# Fitting an antibody Fv to the charged helices of an ESAT-6-like protein

A helical surface crowded with both acids and bases poses a chemical problem: a charge placed to pair with one side chain may repel its neighbour, and any polar group that is buried must be compensated for the water it loses. The site considered here, on an ESAT-6-like protein from Brevibacteriaceae, is such a surface.

Target sequence: MSYFEVDSERVISAAGMANKSVETLSTETDALMAHLNSLADSWKGGAAQNFQSVAKEWEGVQRRVHESLGKIRDALQTAGTQYSDVENSNMRMFSA

Starting Fv: VH: QVQLQESGPGLVKPSQTLSLTCSFSGFSVSLDDIDVGWIRQPSGKGLEWLAYIYSTGLLVYNPSLKSRLTISKDTSKNQVSLKITSVTAADTAVYFCARLEYFSPAYWGQGTLVTVSS VL: DIQMTQSTSSLSASVGDRVTITCRASQRIGTDLAWYQQKPGKAVKLLIYYASRLGSGVPSRFSGSGSGTDYTLTISSLQQEDFATYFCQQTFLPPKTFGQGTKLEIK

All structures and binding outcomes below are computed predictions, with no experimental measurements behind them. Binder residues carry the prefix VH or VL, and residues without a prefix belong to the target. Numbering is sequential along each chain, not by an antibody scheme.

At the start, VH lies against the target from Arg63 to Ala75, while VL contacts residues including Arg63, His66 and Arg73. Each variant is made from, and compared with, the best design so far, called the parent.

## 1. VL F92Y

VL Phe92, in CDR-L3, rests against Arg73 and shares a backbone hydrogen bond with it. After F92Y, the binder is predicted to bind more tightly.

The tyrosine still lies against Arg73 but also contacts Glu23 and hydrogen-bonds to it. Its hydroxyl probably supplies a donor that this carboxylate can use, although new hydrogen bonds from VL Tyr49 and VL Tyr50 to Arg63 may contribute. This variant becomes the parent.

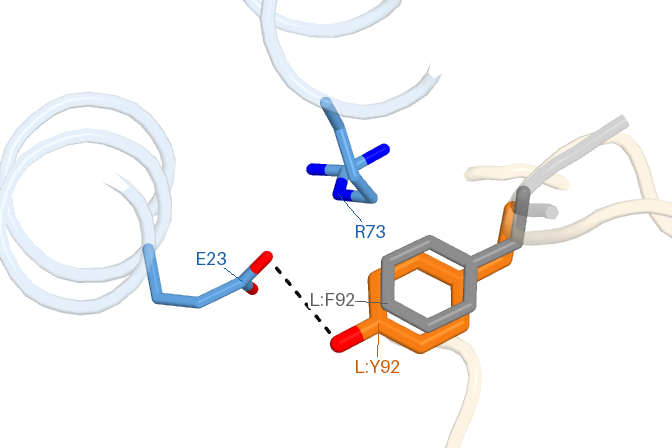
VL F92Y, with the old side chain in gray, the new one in orange, and target Glu23 and Arg73 in blue. Only one of the repeated predictions is pictured each time, with dashes for its possible hydrogen bonds; some don't hold up in repeat predictions, and the text doesn't count them.

## 2. VL P94H

In the parent, VL Pro94 of CDR-L3 touches Asp74. Under P94H, the interface is expected to become neither stronger nor weaker.

Histidine keeps that contact and hydrogen-bonds to Gln77 and Thr78. These bonds may only repay the cost of displacing water and losing proline's rigidity. The parent is retained.

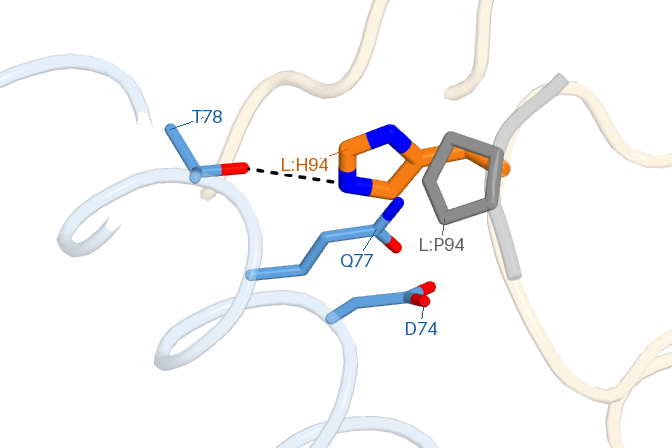
VL P94H with target Asp74, Gln77 and Thr78.

## 3. VH Y54D and VL L93Y

VH Tyr54, in CDR-H2, lies against Lys71 and Asp74 and hydrogen-bonds to the latter; VL Leu93, in CDR-L3, touches Arg73. If both mutations are introduced, predicted binding stays about the same.

The aspartate forms a salt bridge with Lys71, VH Tyr52 takes over the bond to Asp74, and VL Tyr93 spans Arg73 and Gln77. Gains may balance losses, and neither mutation is kept.

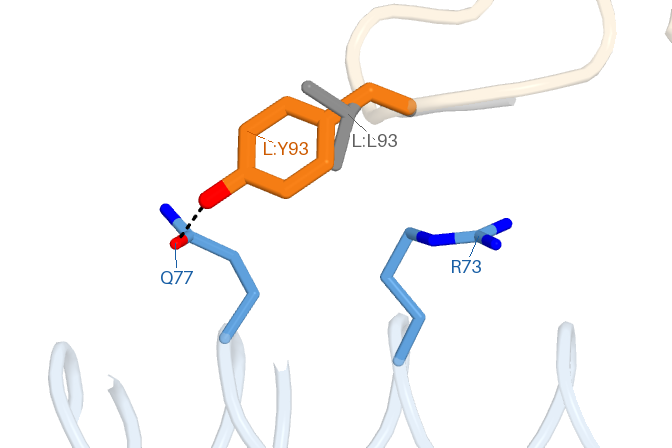
VL L93Y with target Arg73 and Gln77.

## 4. VL Y49Q and VL Y92E

The framework residue VL Tyr49 contacts and hydrogen-bonds to Arg63, while VL Tyr92 bridges Glu23 and Arg73. For this pair, the direction of predicted binding is sharply downward.

The variant cannot be placed reliably on the target, so its contacts are unknown. Removing both aromatic rings is a plausible cause, but their shares cannot be separated here. The parent stands.

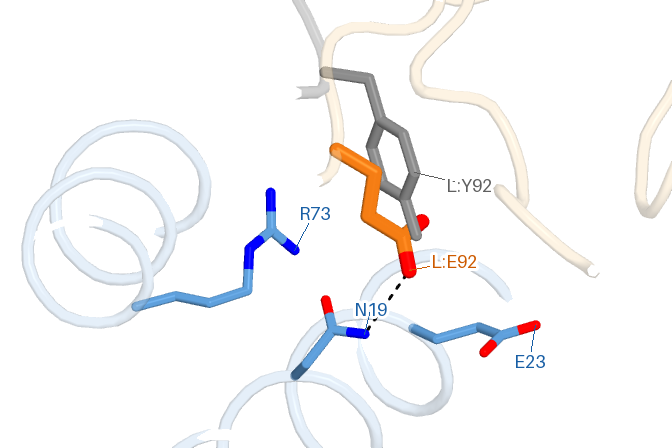
VL Y92E with target Asn19, Glu23 and Arg73.

## 5. VL Y50R

VL Tyr50, in CDR-L2, sits against Arg63 and His66 and hydrogen-bonds to the backbone of Arg63 and Glu67. When introduced into the parent, Y50R has no clear effect on predicted binding.

Arginine stays against His66, hydrogen-bonds to it and to Gln62, and pairs with Asp30, while VL Tyr49 loses its bond to Arg63. One polar network apparently replaces another of similar worth, and tyrosine remains.

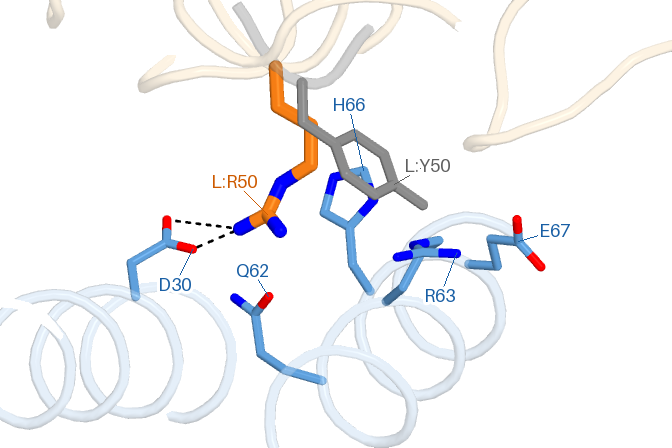
VL Y50R with target Asp30, Gln62, Arg63, His66 and Glu67.

## 6. VL R53N

VL Arg53, in CDR-L2, hydrogen-bonds to Gln62 and lies against the similarly charged Arg63. What R53N does, in essence, is leave predicted binding as it was.

Asparagine hydrogen-bonds to Arg63, but the Gln62 bond disappears and VL Tyr50 loses its hold on Arg63. These losses may cancel the relief from repulsion. The mutation is not carried forward.

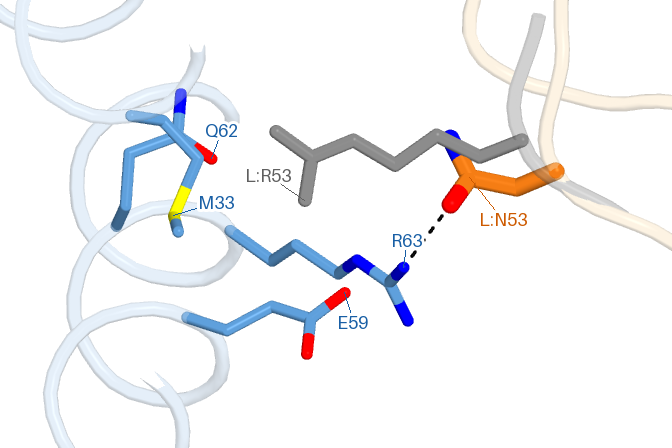
VL R53N with target Met33, Glu59, Gln62 and Arg63.

## 7. VH Y102P and VL Y92D

VH Tyr102, in CDR-H3, leans on Arg63, and VL Tyr92 engages Glu23 and Arg73. After both mutations, the binder is predicted to bind far more loosely.

No dependable model of the complex emerges. Proline may distort CDR-H3 and aspartate may repel Glu23, but neither effect is isolated. The parent is unchanged.

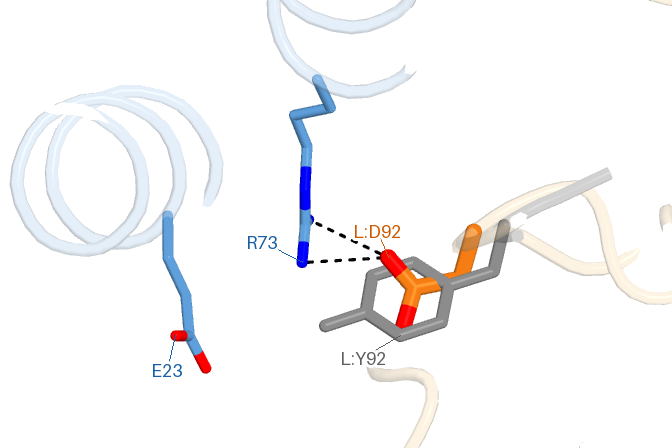
VL Y92D with target Glu23 and Arg73.

## 8. VL Y92E

Here VL Tyr92, which touches Arg73 and hydrogen-bonds to Glu23, is replaced alone. Under Y92E, the modelled interface becomes weaker.

Glutamate gains a salt bridge to Arg73 but abandons Glu23, and the bonds from VL Tyr49 and VL Tyr50 to Arg63 vanish. A neutral ring with a donor seems to suit this spot, between an acid and a base, better than a negative charge does. The steeper decline in variant 4 suggests that VL Y49Q adds harm there. Tyrosine stays.

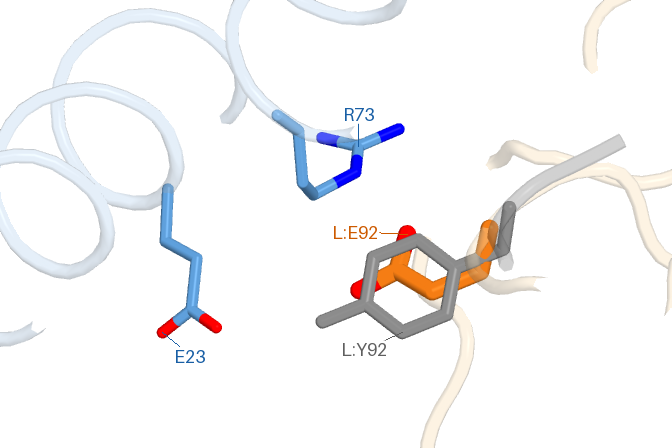
VL Y92E with target Glu23 and Arg73.

## 9. VL L93Q

VL Leu93 rests against Arg73. If L93Q is introduced, binding is expected to weaken.

Glutamine only grazes Asp74 and Gln77. Salt bridges appear elsewhere, while hydrogen bonds to Asp30, Gln62 and Arg63 are lost. The hydrocarbon portion of Arg73 probably prefers a nonpolar surface, which leucine or the tyrosine of variant 3 provides. Leucine is retained.

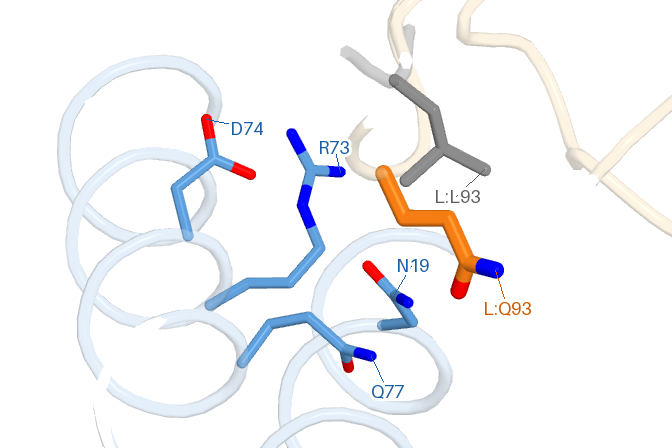
VL L93Q with target Asn19, Arg73, Asp74 and Gln77.

## 10. VH F103L and VL R53F

VH Phe103, in CDR-H3, covers Glu67, Gly70 and Lys71; VL Arg53 bonds to Gln62 beside Arg63. When introduced together, these mutations improve predicted binding.

Leucine covers the same patch, VL Phe53 lies against Glu59 and Arg63, and VH Tyr102 gains contact with Glu67. Replacing a repulsive charge with a packing surface may help, since charge removal alone does little in variant 6, but neither mutation can be credited separately. This variant becomes the parent.

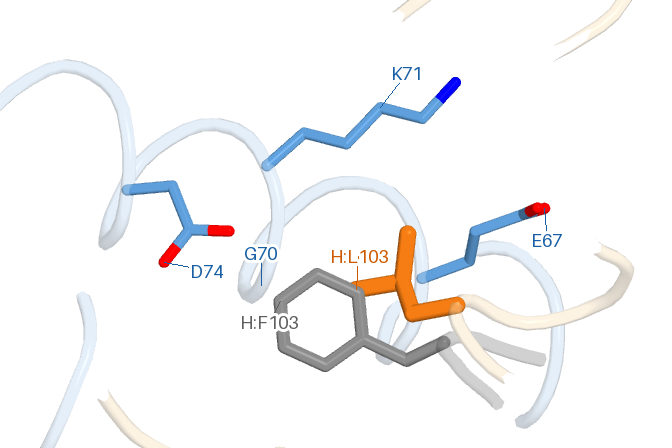
VH F103L with target Glu67, Gly70, Lys71 and Asp74.

## 11. VH L103K

VH Leu103 now sits over Gly70, between Glu67 and Lys71. What L103K does is reduce predicted binding.

Lysine retains only the Gly70 packing and brings its charge close to Arg73. Glycine leaves a shallow hollow on a helix, and this one appears to favor a nonpolar occupant. The parent keeps leucine.

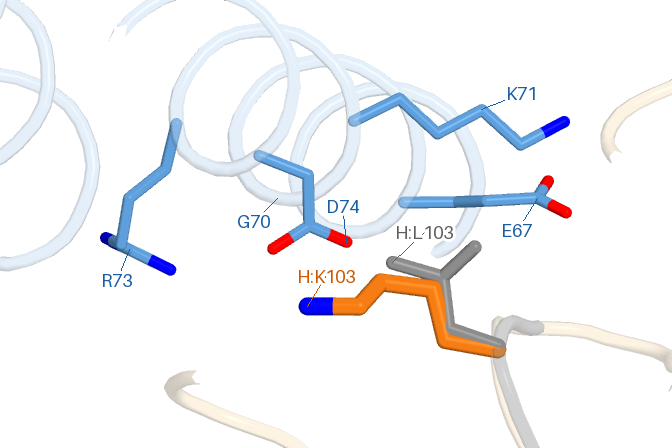
VH L103K with target Glu67, Gly70, Lys71 and Arg73.

## 12. VL Y50Q

In this parent, VL Tyr50 touches Arg63 and His66 and bonds to the Glu67 backbone. After Y50Q, the binder is expected to bind as before.

Glutamine preserves the packing and bonds to the Arg63 backbone instead, while VL Thr31 gains a bond to His66. As with arginine, a long polar side chain seems able to stand in for the ring. The parent stands.

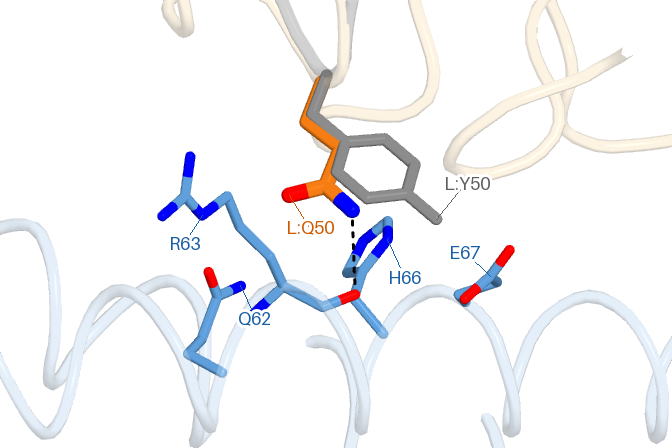
VL Y50Q with target Gln62, Arg63, His66 and Glu67.

## 13. VH L58F

VH Leu58, in CDR-H2, contacts Asp74 and Ala75. Under L58F, the computed interface is about as strong as before.

Phenylalanine also reaches Thr78, but VH Tyr54 no longer packs against Asp74. The larger ring may simply redistribute contact, and it is not adopted.

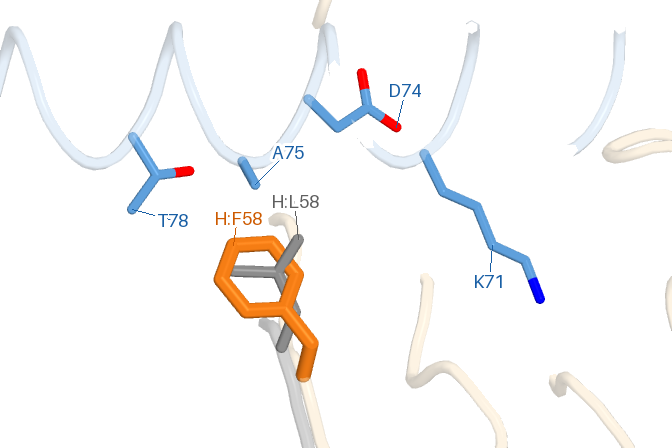
VH L58F with target Lys71, Asp74, Ala75 and Thr78.

## 14. VH L103P and VL Y50F

VH Leu103 covers the Gly70 patch, and VL Tyr50 contacts Arg63, His66 and the Glu67 backbone. If both mutations are introduced, predicted binding weakens greatly.

Proline makes no lasting contact, and neighbouring VH Tyr102 shifts from Arg63 to Gly70 and Lys71. VL Phe50 touches only His66. Because VL position 50 tolerates other replacements, a disturbed CDR-H3 is the likelier cause, though phenylalanine, unlike them, cannot hydrogen-bond through its side chain. Neither mutation is kept.

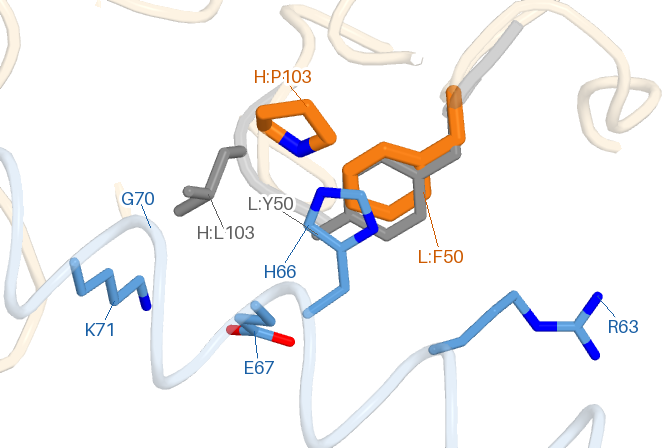
VL Y50F and VH L103P with target Arg63, His66, Glu67, Gly70 and Lys71.

## 15. VH L58Y and VH V60E

VH Leu58 touches Asp74 and Ala75, and VH Val60, also in CDR-H2, touches Asp74. With these mutations, predicted binding moves steeply downward.

The binding geometry is too uncertain to assign contacts. A ring is tolerated at VH position 58 in variant 13, so repulsion between the new glutamate and Asp74 is a reasonable but unproven explanation. The parent is retained.

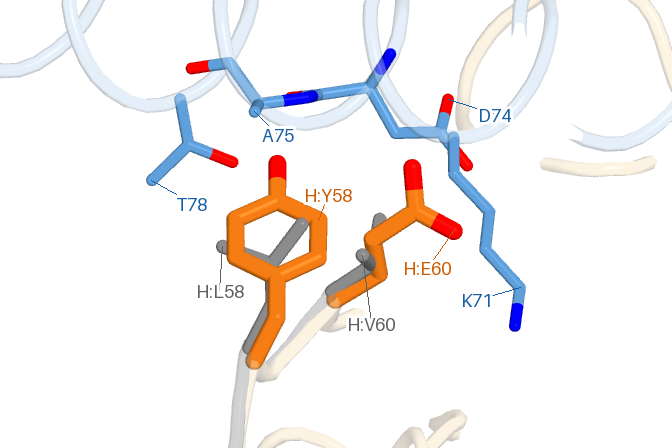
VH L58Y and VH V60E, superimposed on the parent's pose, with target Lys71, Asp74, Ala75 and Thr78.

## 16. VH D35E and VH Y102F

VH Asp35, in CDR-H1, pairs with Lys71 close to the like charge of Glu67. VH Tyr102 contacts Arg63, Arg64 and Glu67, with a backbone hydrogen bond to the last. When introduced together, the mutations leave predicted binding essentially unchanged.

Glutamate reproduces both the attraction and the repulsion, and phenylalanine still lies against Arg63 and Glu67. The essential chemistry appears conserved, and the parent remains.

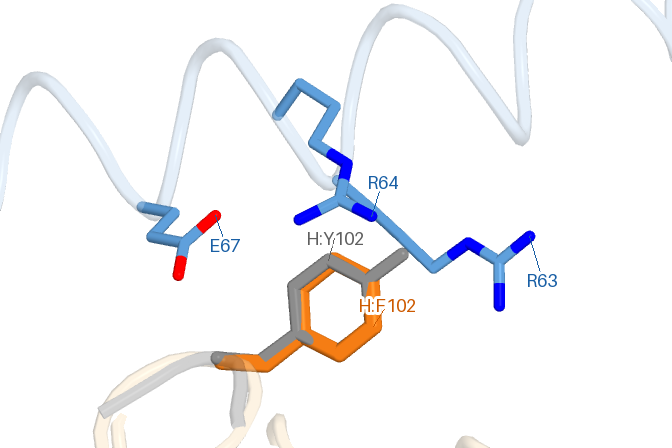
VH Y102F with target Arg63, Arg64 and Glu67.

## What the target asks of a binder

The best design is variant 10, which carries VL F92Y, VL R53F and VH F103L. It is predicted to bind far better than the starting Fv, with moderate confidence in the modelled interface.

Final Fv: VH: QVQLQESGPGLVKPSQTLSLTCSFSGFSVSLDDIDVGWIRQPSGKGLEWLAYIYSTGLLVYNPSLKSRLTISKDTSKNQVSLKITSVTAADTAVYFCARLEYLSPAYWGQGTLVTVSS VL: DIQMTQSTSSLSASVGDRVTITCRASQRIGTDLAWYQQKPGKAVKLLIYYASFLGSGVPSRFSGSGSGTDYTLTISSLQQEDFATYFCQQTYLPPKTFGQGTKLEIK

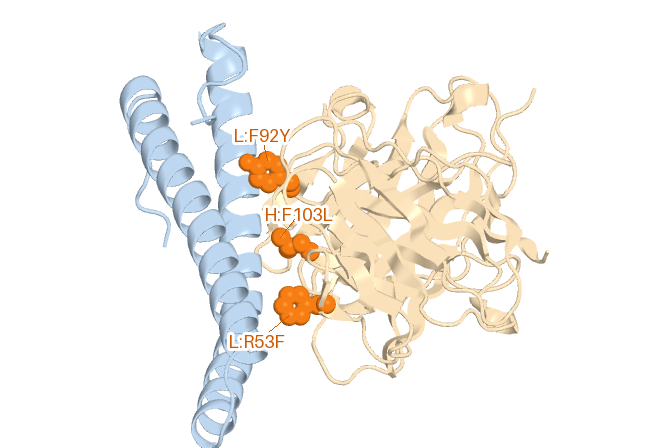
The final complex, with the target in pale blue, the binder in pale orange, and side chains that differ from the start as orange spheres.

The predictions favor uncharged side chains laid against this target's charged ones: tyrosine at VL 92 to span Glu23 and Arg73, a hydrophobic residue at VL 93 against Arg73, and leucine at VH 103 over Gly70 in combination with phenylalanine at VL 53 beside Arg63. Rings at VL 49 and VH 102 also seem worth keeping, although the evidence comes from paired mutations. Around this packing, modelled salt bridges join VH Asp35 to Lys71, VL Asp32 to Arg73 and VL Lys96 to Asp74.

VL 50, VL 94 and VH 58 allow some variation, but extra contacts there bring no predicted gain. The predictions disfavor an acid at VL 92, glutamine at VL 93 and lysine at VH 103, and, less certainly, proline at VH 102 or 103 and an acid at VH 60 beside Asp74.